# Fitting a minibinder to TsaE

How does a small helical protein grip a surface where carboxylates lie beside aromatic and aliphatic side chains? Burying a charge costs hydration, while leaving a greasy patch uncovered wastes an opportunity. Our target, which poses this problem, is the tRNA threonylcarbamoyladenosine biosynthesis protein TsaE from Silvanigrellales.

Target sequence: MSEINNFKLNFEKLMSQNPNDSLAEINLSFHEIPEFAKIICANLEPGDWLFLDGDLGSGKTAFTKELSISLGANEFSTSPTFSILNSELLNPLKGIKNSKILKLIHLDLYRLKNGKELIYLGLENEFNLNSSICVFEWPYNVEEEDFETLFKVTKCSRPKRIIEILINLNSDSSSRNYTVKKIL

Starting binder, 69 residues: MTPDERRKYEDRRESMLILYGGDLEDPEVRARFLAIAERFRADEPSGEYARELLRLGEEALARQRAARR

Predicted starting complex, target first:
């Protein structure tokens, strides 16, 4: 067995705990991203936010595509658009589990000029605690105050959990380190 | 991303992690949090983000102290 089965057990344990300094970590090749995405998907619930962080070329887009497929998206429907916020309808019967997640909302915050613009993206009309999840790329391009303003001004629901996934290219340039933390 | 932009990005990450799950009664954690707030003040002259960060930190610390009782 494998490091990936050990990661799966560590991640499941992490998700059953309150947020703390614990993390789950693994090194994977690009070809292992689909299996990694399935493990993440198996532990997601409606109302979750994923914070994806990592340098350009780290694999965030590939992970997001594989995650959406695992959640029940059509394999050809995860292409980026010109919008900062894009939403995708899911069919849980096509996914790896019969989840209650019916929509994936993808935000690329690298494209924001100003964190104060967060409230104009319309997230309050897309995010539903009972049926959707959000994936944020470059989540720390905004301040904590910008999220607080989003919740207070637009009445956008607060997430129940926030899971951070850091993706770093290793020095061998072919494998990547994945670090996962439950931060809320 | 320039080195300065990277530093600001990492500061925002660290402050958010501390607010959500950091032990603000730990002097080392508190010192890191306050140092980030001072850099926010230098980065944004109105002081709005620094003041809000400090306010959120005081709320988090109060919650931690109440839970210990």
């Amino acid at each position: 067995m494998s490091e990936i089965n050990n990661f799966k057990l560590n991640f499941e344990k992490l998700m059953s705990q309150n947020p703390n300094d614990s993390l789950a970590e693994i090194n994977l090749s690009f070809h292992e991203i689909p299996e990694f995405a399935k493990i993440i998907c198996a532990n997601l619930e409606p109302g979750d936010w994923l914070f994806l962080d990592g340098d350009l070329g780290s694999g965030k887009t590939a992970f997001t595509k594989e995650l959406s497929i695992s959640l029940g998206a059509n394999e050809f429907s995860t292409s980026p658009t010109f919008s900062i916020l894009n939403s995708e309808l899911l069919n849980p019967l096509k996914g790896i589990k019969n989840s209650k997640i019916l929509k994936l909302i993808h935000l690329d915050l690298y494209r924001l000029k100003n964190g104060k613009e967060l409230i104009y993206l319309g997230l309050e009309n897309e995010f539903n605690l009972n049926s959707s999840i959000c994936v944020f790329e470059w989540p720390y391009n905004v301040e904590e105050e910008d999220f607080e303003t989003l919740f207070k001004v637009t009445k956008c629901s607060r997430p129940k959990r926030i899971i951070e996934i850091l993706i770093n290219l290793n020095s061998d340039s072919s494998s990547r380190n994945y670090t996962v933390k439950k931060i809320l | 991303m320039t080195p300065d932009e990277r530093r600001k990005y990492e500061d925002r990450r660290e402050s958010m992690l501390i607010l959500y799950g950091g032990d603000l009664e730990d002097p080392e954690v508190r010192a890191r949090f306050l140092a980030i707030a001072e850099r926010f003040r230098a980065d944004e002259p109105s002081g709005e983000y620094a003041r809000e960060l400090l306010r959120l930190g005081e709320e988090a610390l109060a919650r931690q102290r109440a839970a210990r009782r």

However plausible they look, all structures and binding effects here are predictions, not measurements. Every substitution is in the binder, and each mutant is built from and compared with the current lead, initially the starting design.

## 1. Position 12

Q: If you try tyrosine in place of Arg12, what outcome would you anticipate?

A: A large predicted decline. Arg12, on helix 1, hydrogen-bonds to the backbone of target Tyr140 and rests against Tyr140, Asn141 and Glu143. The mutant has no reliable pose, perhaps because a rigid ring cannot follow arginine's path.

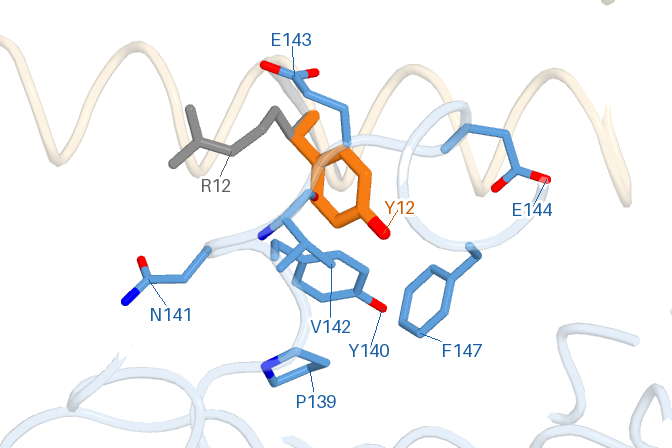
Tyrosine (orange) in place of Arg12 (gray), overlaid on the earlier pose, with target Tyr140, Asn141 and Glu143 (blue). Only one of the repeated predictions is pictured each time, with dashes for its possible hydrogen bonds; a bond that most other predictions lack is treated as absent in the text.

## 2. Positions 12 and 49

Q: So if I introduce leucine in place of Arg12 and lysine in place of Tyr49, does binding go down?

A: Yes, predicted binding drops steeply. Tyr49, on helix 3, lies against target Glu143 and Glu145. With both residues replaced, no dependable pose emerges, and we cannot divide the blame.

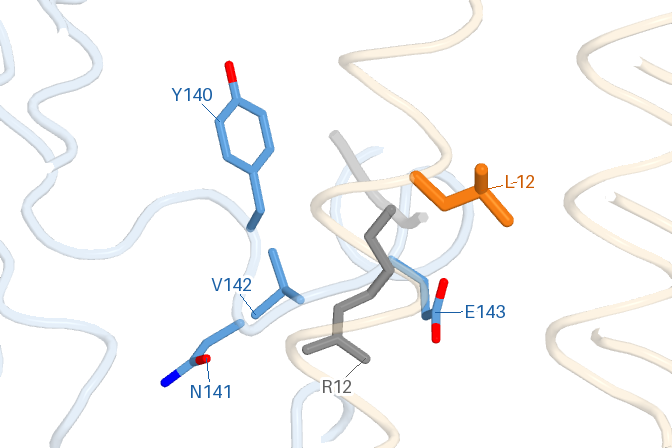
Leucine in place of Arg12, overlaid on the earlier pose near target Tyr140 and Glu143.

## 3. Positions 9 and 12

Q: Is valine in place of Tyr9, with phenylalanine in place of Arg12, harmful or helpful?

A: Very harmful, by prediction. Tyr9, on helix 1, hydrogen-bonds to target Asp53 and touches Trp138, Tyr140 and Asn141. Neither new side chain can hydrogen-bond, which may explain why this mutant's placement is uncertain.

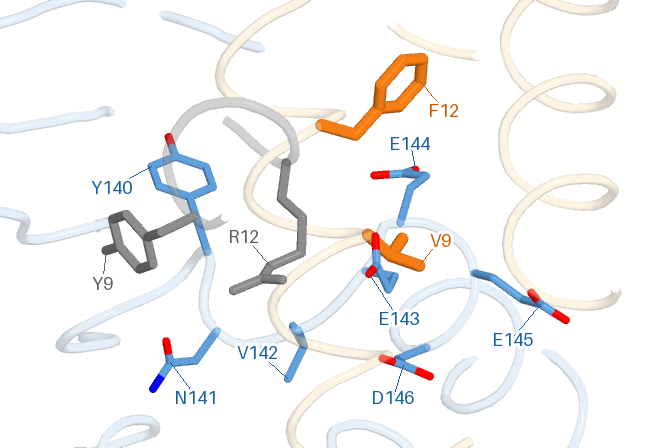
Valine in place of Tyr9 and phenylalanine in place of Arg12, overlaid on the earlier pose near target Tyr140 and Asn141.

## 4. Positions 6 and 16

Q: With threonine in place of Arg6 and phenylalanine in place of Met16, is binding increased, decreased or unchanged?

A: Decreased, as computed. On helix 1, threonine gives up Arg6's salt bridge to target Asp55. Phenylalanine keeps methionine's target neighbours, Tyr140, Glu144 and Phe147, and adds Phe51 and Ile183. The lost bridge may outweigh that packing, but neither substitution is tested alone.

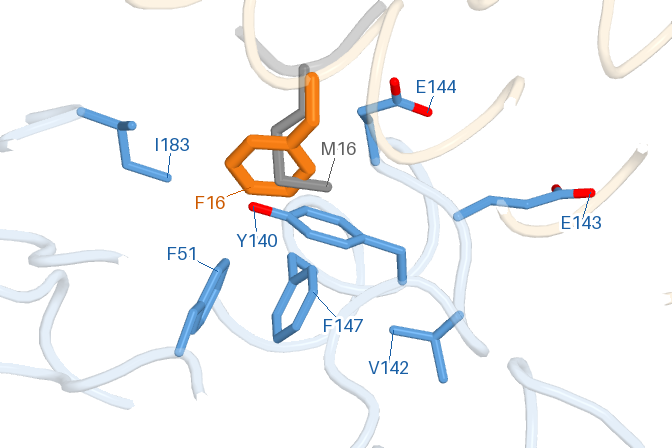
Phenylalanine in place of Met16, with target Phe51, Tyr140 and Phe147.

## 5. Positions 9 and 13

Q: Does binding survive arginine in place of Tyr9 and lysine in place of Arg13 intact?

A: No, modelled binding weakens greatly. Arg13, on helix 1, forms a salt bridge with target Glu164 and leans on Tyr140. The mutant cannot be placed reliably, so its contacts offer no explanation.

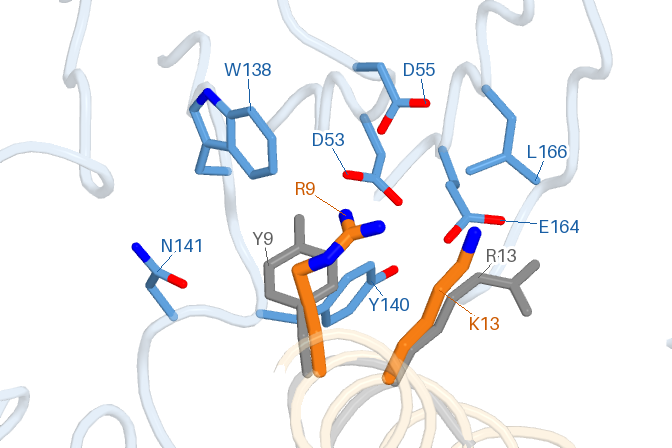
Arginine in place of Tyr9 and lysine in place of Arg13, overlaid on the earlier pose near target Asp53 and Glu164.

## 6. Position 20

Q: Does phenylalanine in place of Tyr20 give better affinity than the current lead has?

A: Yes, far better predicted affinity. Tyr20, on helix 1, hydrogen-bonds to target Glu144. Without the hydroxyl, the ring settles among target Phe51, Phe147, Phe151 and Ile162, probably gaining hydrophobic burial. Binder Ser15 and Tyr49 now supply hydrogen bonds to that glutamate. This mutant becomes the current lead.

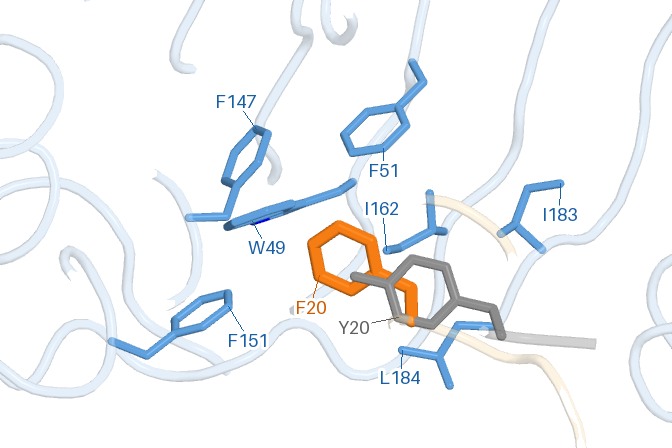
Phenylalanine in place of Tyr20, with target Phe51, Phe147, Phe151 and Ile162.

## 7. Position 9

Q: What would you anticipate from arginine in place of Tyr9 alone?

A: A large decline in computed binding. Arginine still touches target Trp138 and hydrogen-bonds to Asn141, but apparently this does not repay losing tyrosine's bond to Asp53 and contact with Tyr140.

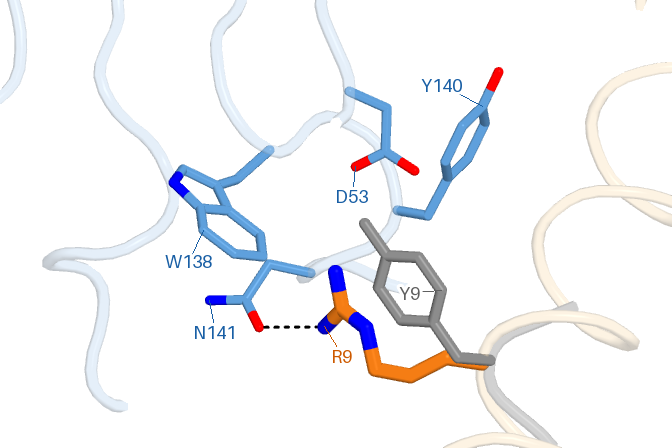
Arginine in place of Tyr9, with target Asp53, Trp138 and Asn141.

## 8. Positions 12 and 53

Q: If I introduce leucine in place of Arg12 and histidine in place of Leu53, does binding go down?

A: Yes, it is predicted to drop sharply. In the current lead, Arg12 touches target Glu143, and Leu53, on helix 3, touches target Glu144. As with earlier replacements of Arg12, no trustworthy pose results.

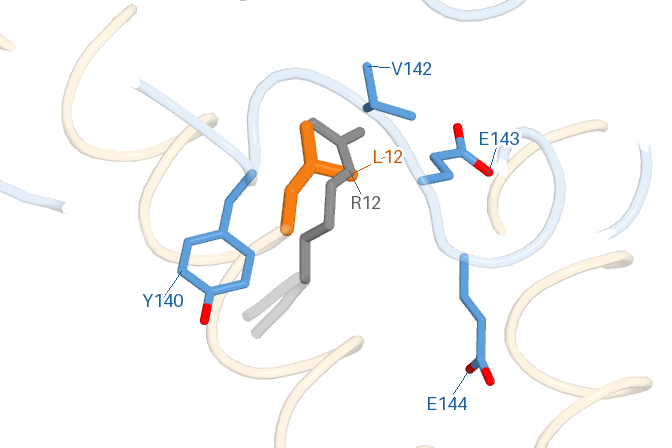
Leucine in place of Arg12, with target Tyr140 and Glu143.

## 9. Position 19

Q: Is methionine in place of Leu19 harmful or helpful?

A: Harmful, the prediction says. Either side chain reaches from helix 1 to target Glu144, so the local contacts do not explain it. Farther away, binder Arg63 loses its salt bridge to target Glu148, which may contribute.

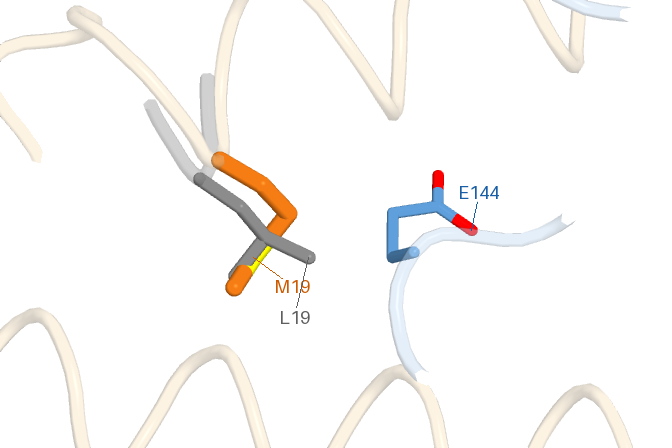
Methionine in place of Leu19, with target Glu144.

## 10. Positions 9 and 52

Q: How would you classify binding with arginine in place of both Tyr9 and Glu52: increased, decreased or unchanged?

A: Increased, as modelled. Glu52, on helix 3, sits near the like charge of target Glu145; Arg52 instead forms salt bridges with target Glu143 and Glu145. Arg9 trades tyrosine's packing and hydrogen bond for bridges to target Asp53 and Asp55. Since Arg9 alone fares badly in mutant 7, Arg52 makes the difference, probably by turning repulsion into attraction. Both substitutions enter the current lead.

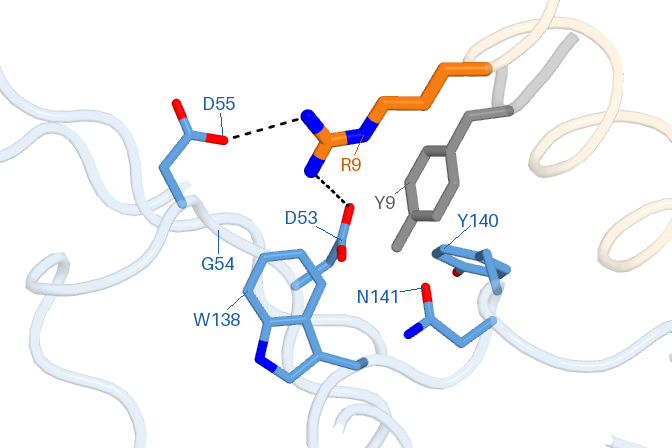
Arginine in place of Tyr9, with target Asp53, Asp55 and Trp138.

## 11. Positions 15 and 37

Q: Does binding survive alanine in place of Ser15 and valine in place of Ala37 intact?

A: No, predicted binding weakens. Ala15, on helix 1, only grazes target Glu144, to which serine hydrogen-bonds. Position 37, on helix 2, has no lasting target contact either way, so the missing hydroxyl is the likelier, though unproven, cause.

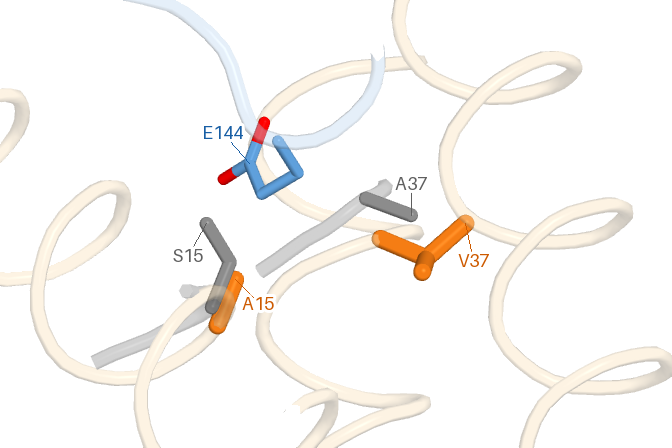
Alanine in place of Ser15 and valine in place of Ala37, with target Glu144.

## 12. Positions 55 and 56

Q: Does lysine in place of Arg55, with tyrosine in place of Leu56, give better affinity?

A: No, far poorer computed affinity. On helix 3, lysine loses Arg55's salt bridge to target Glu145. Tyrosine keeps leucine's contacts with target Glu145 and Glu148 but leaves Glu144. Shorter reach, added bulk or both could be responsible.

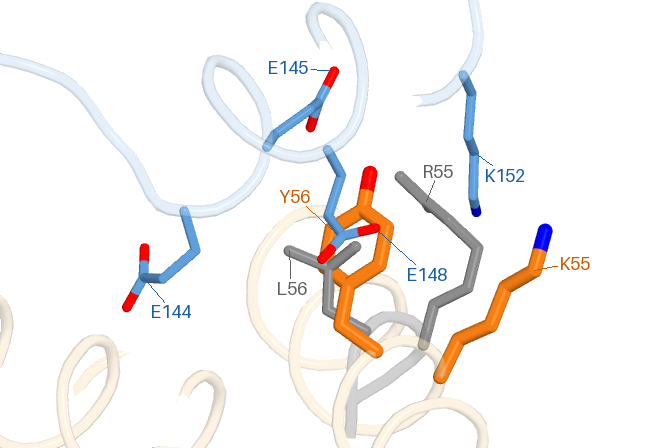
Lysine in place of Arg55 and tyrosine in place of Leu56, with target Glu144, Glu145 and Glu148.

## 13. Positions 17 and 58

Q: If you try histidine in place of Leu17 and arginine in place of Glu58, what do you anticipate?

A: A predicted improvement. On helix 1, histidine preserves leucine's packing against target Tyr140 and Ile183 while adding hydrogen bonds to Tyr140 and Glu164. Position 58, on helix 3, makes no steady contact either way, though positive charge may suit this acidic surface. Their effects are not separated, and both enter the current lead.

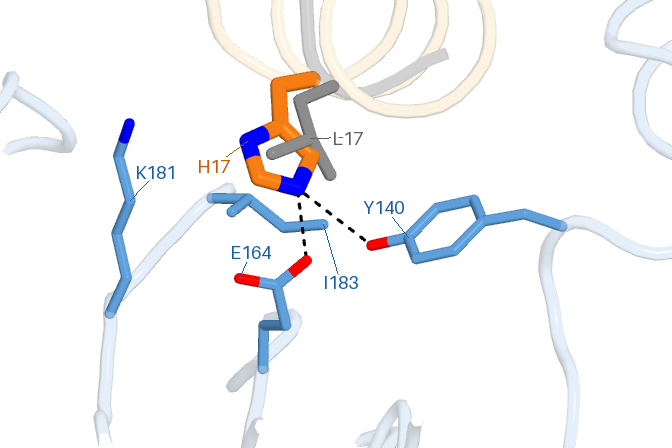
Histidine in place of Leu17, with target Tyr140, Glu164 and Ile183.

## 14. Position 9

Q: So if I introduce lysine in place of Arg9, does binding go down?

A: No, modelled binding holds about steady. Lysine keeps the salt bridge to target Asp53 while losing Asp55 and Trp138, suggesting those contacts are dispensable here. The current lead retains arginine.

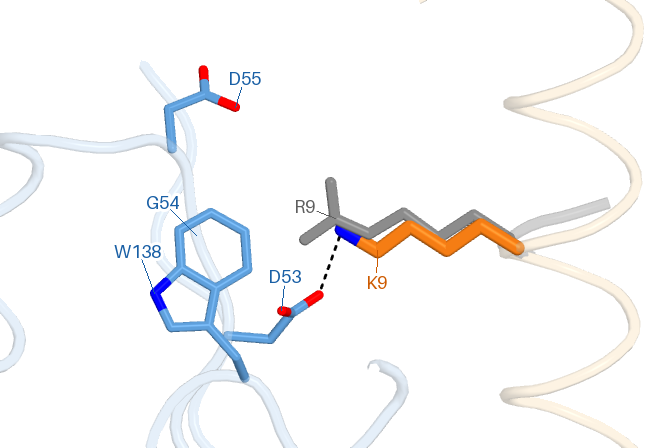
Lysine in place of Arg9, with target Asp53, Asp55 and Trp138.

## 15. Positions 20 and 53

Q: Is tyrosine in place of Phe20, with phenylalanine in place of Leu53, harmful or helpful?

A: Harmful, as computed. Tyr20 loses touch with target Phe147 and Phe151, and Phe53 only brushes target Glu144, where leucine rests. Mutant 6 points to the hydroxyl, though Phe53 may contribute.

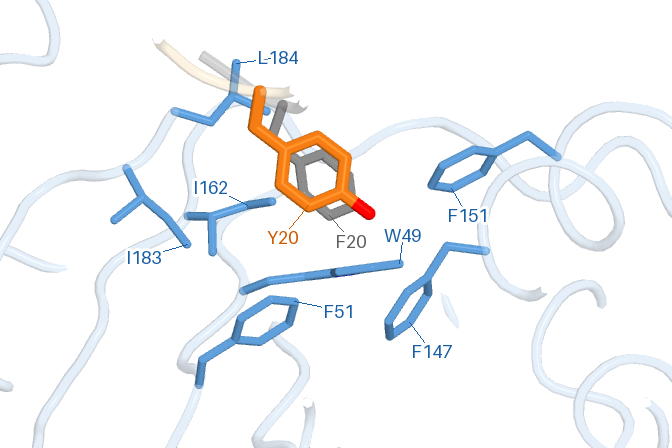
Tyrosine in place of Phe20, with target Phe51, Phe147 and Phe151.

## 16. Positions 19 and 63

Q: With lysine in place of Leu19 and valine in place of Arg63, is binding increased, decreased or unchanged?

A: Greatly decreased, by prediction. Lysine keeps leucine's contact with target Glu144 and reaches Glu148, but forms no salt bridge. Valine, on helix 3, forfeits Arg63's bridge to target Glu148. Either substitution could be costly.

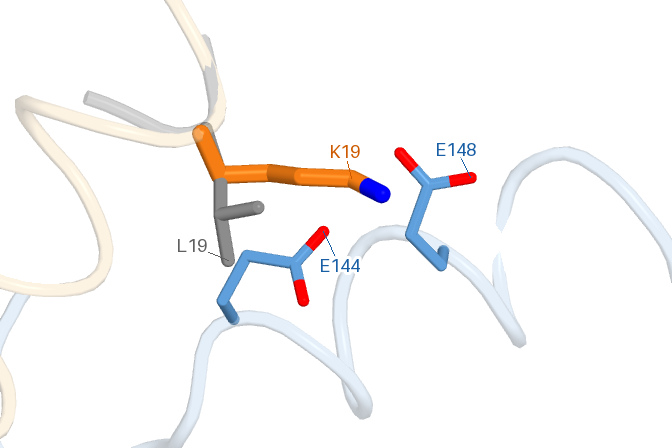
Lysine in place of Leu19, with target Glu144 and Glu148.

## 17. Positions 49 and 56

Q: Does binding survive histidine in place of Tyr49 and valine in place of Leu56?

A: Yes, it is predicted to stay essentially intact. Histidine preserves tyrosine's hydrogen bond to target Glu144 and contact with Glu143. Valine loses target Glu144 but still meets Glu145 and Glu148, which apparently suffices. Neither is carried forward.

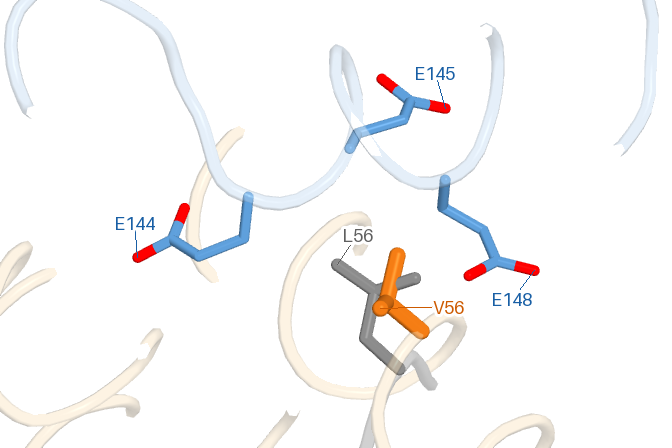
Valine in place of Leu56, with target Glu144, Glu145 and Glu148.

## 18. Position 59

Q: Does arginine in place of Glu59 give better affinity than the current lead has?

A: No, about equal predicted affinity. A salt bridge from helix 3 to target Lys152 becomes a meeting of like charges. The contacts do not explain this tolerance; water may screen the pair. Glu59 stays.

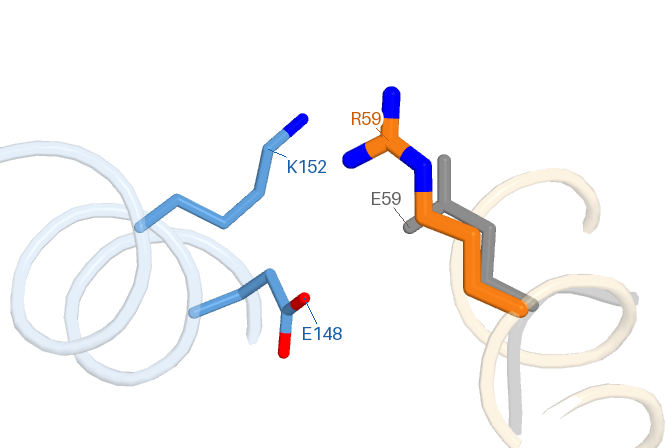
Arginine in place of Glu59, with target Glu148 and Lys152.

## What this target wants

The best design is mutant 13, predicted to bind far better than the start. It carries arginine in place of Tyr9, Glu52 and Glu58, histidine in place of Leu17, and phenylalanine in place of Tyr20.

Final sequence: MTPDERRKREDRRESMHILFGGDLEDPEVRARFLAIAERFRADEPSGEYARRLLRLGREALARQRAARR

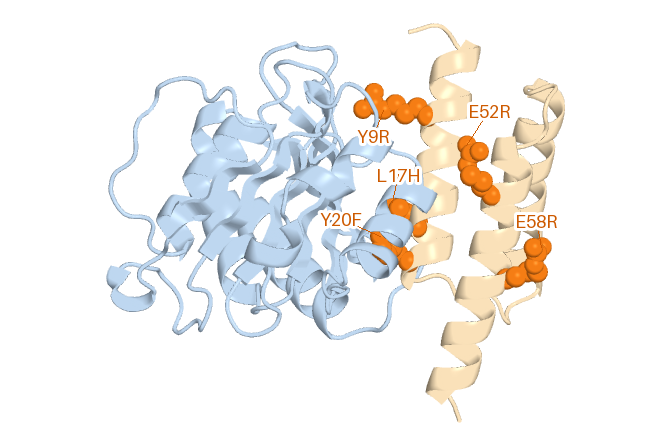
The final complex, with the target pale blue, the binder pale orange and side chains differing from the start as orange spheres.

On binder helix 1, the predictions favor phenylalanine at 20 for the target's aromatic patch, arginine at 12 and leucine at 19. Paired substitutions suggest, less firmly, hydrogen-bonding side chains at 15 and 17. Arg13 and Met16 remain against target Tyr140. Position 9 accepts arginine or lysine facing target Asp53 when binder Arg52 is present.

On helix 3, they favor arginines at 52, and probably 55 and 63, facing the target's glutamates, with a hydrogen-bonding ring at 49 and an aliphatic side chain at 56.

They discourage a hydroxyl on the ring at 20, a hydrophobic or aromatic replacement at 12, and an acid at 52. Positive charge alone is not enough: it appears to pay where it can reach a target carboxylate.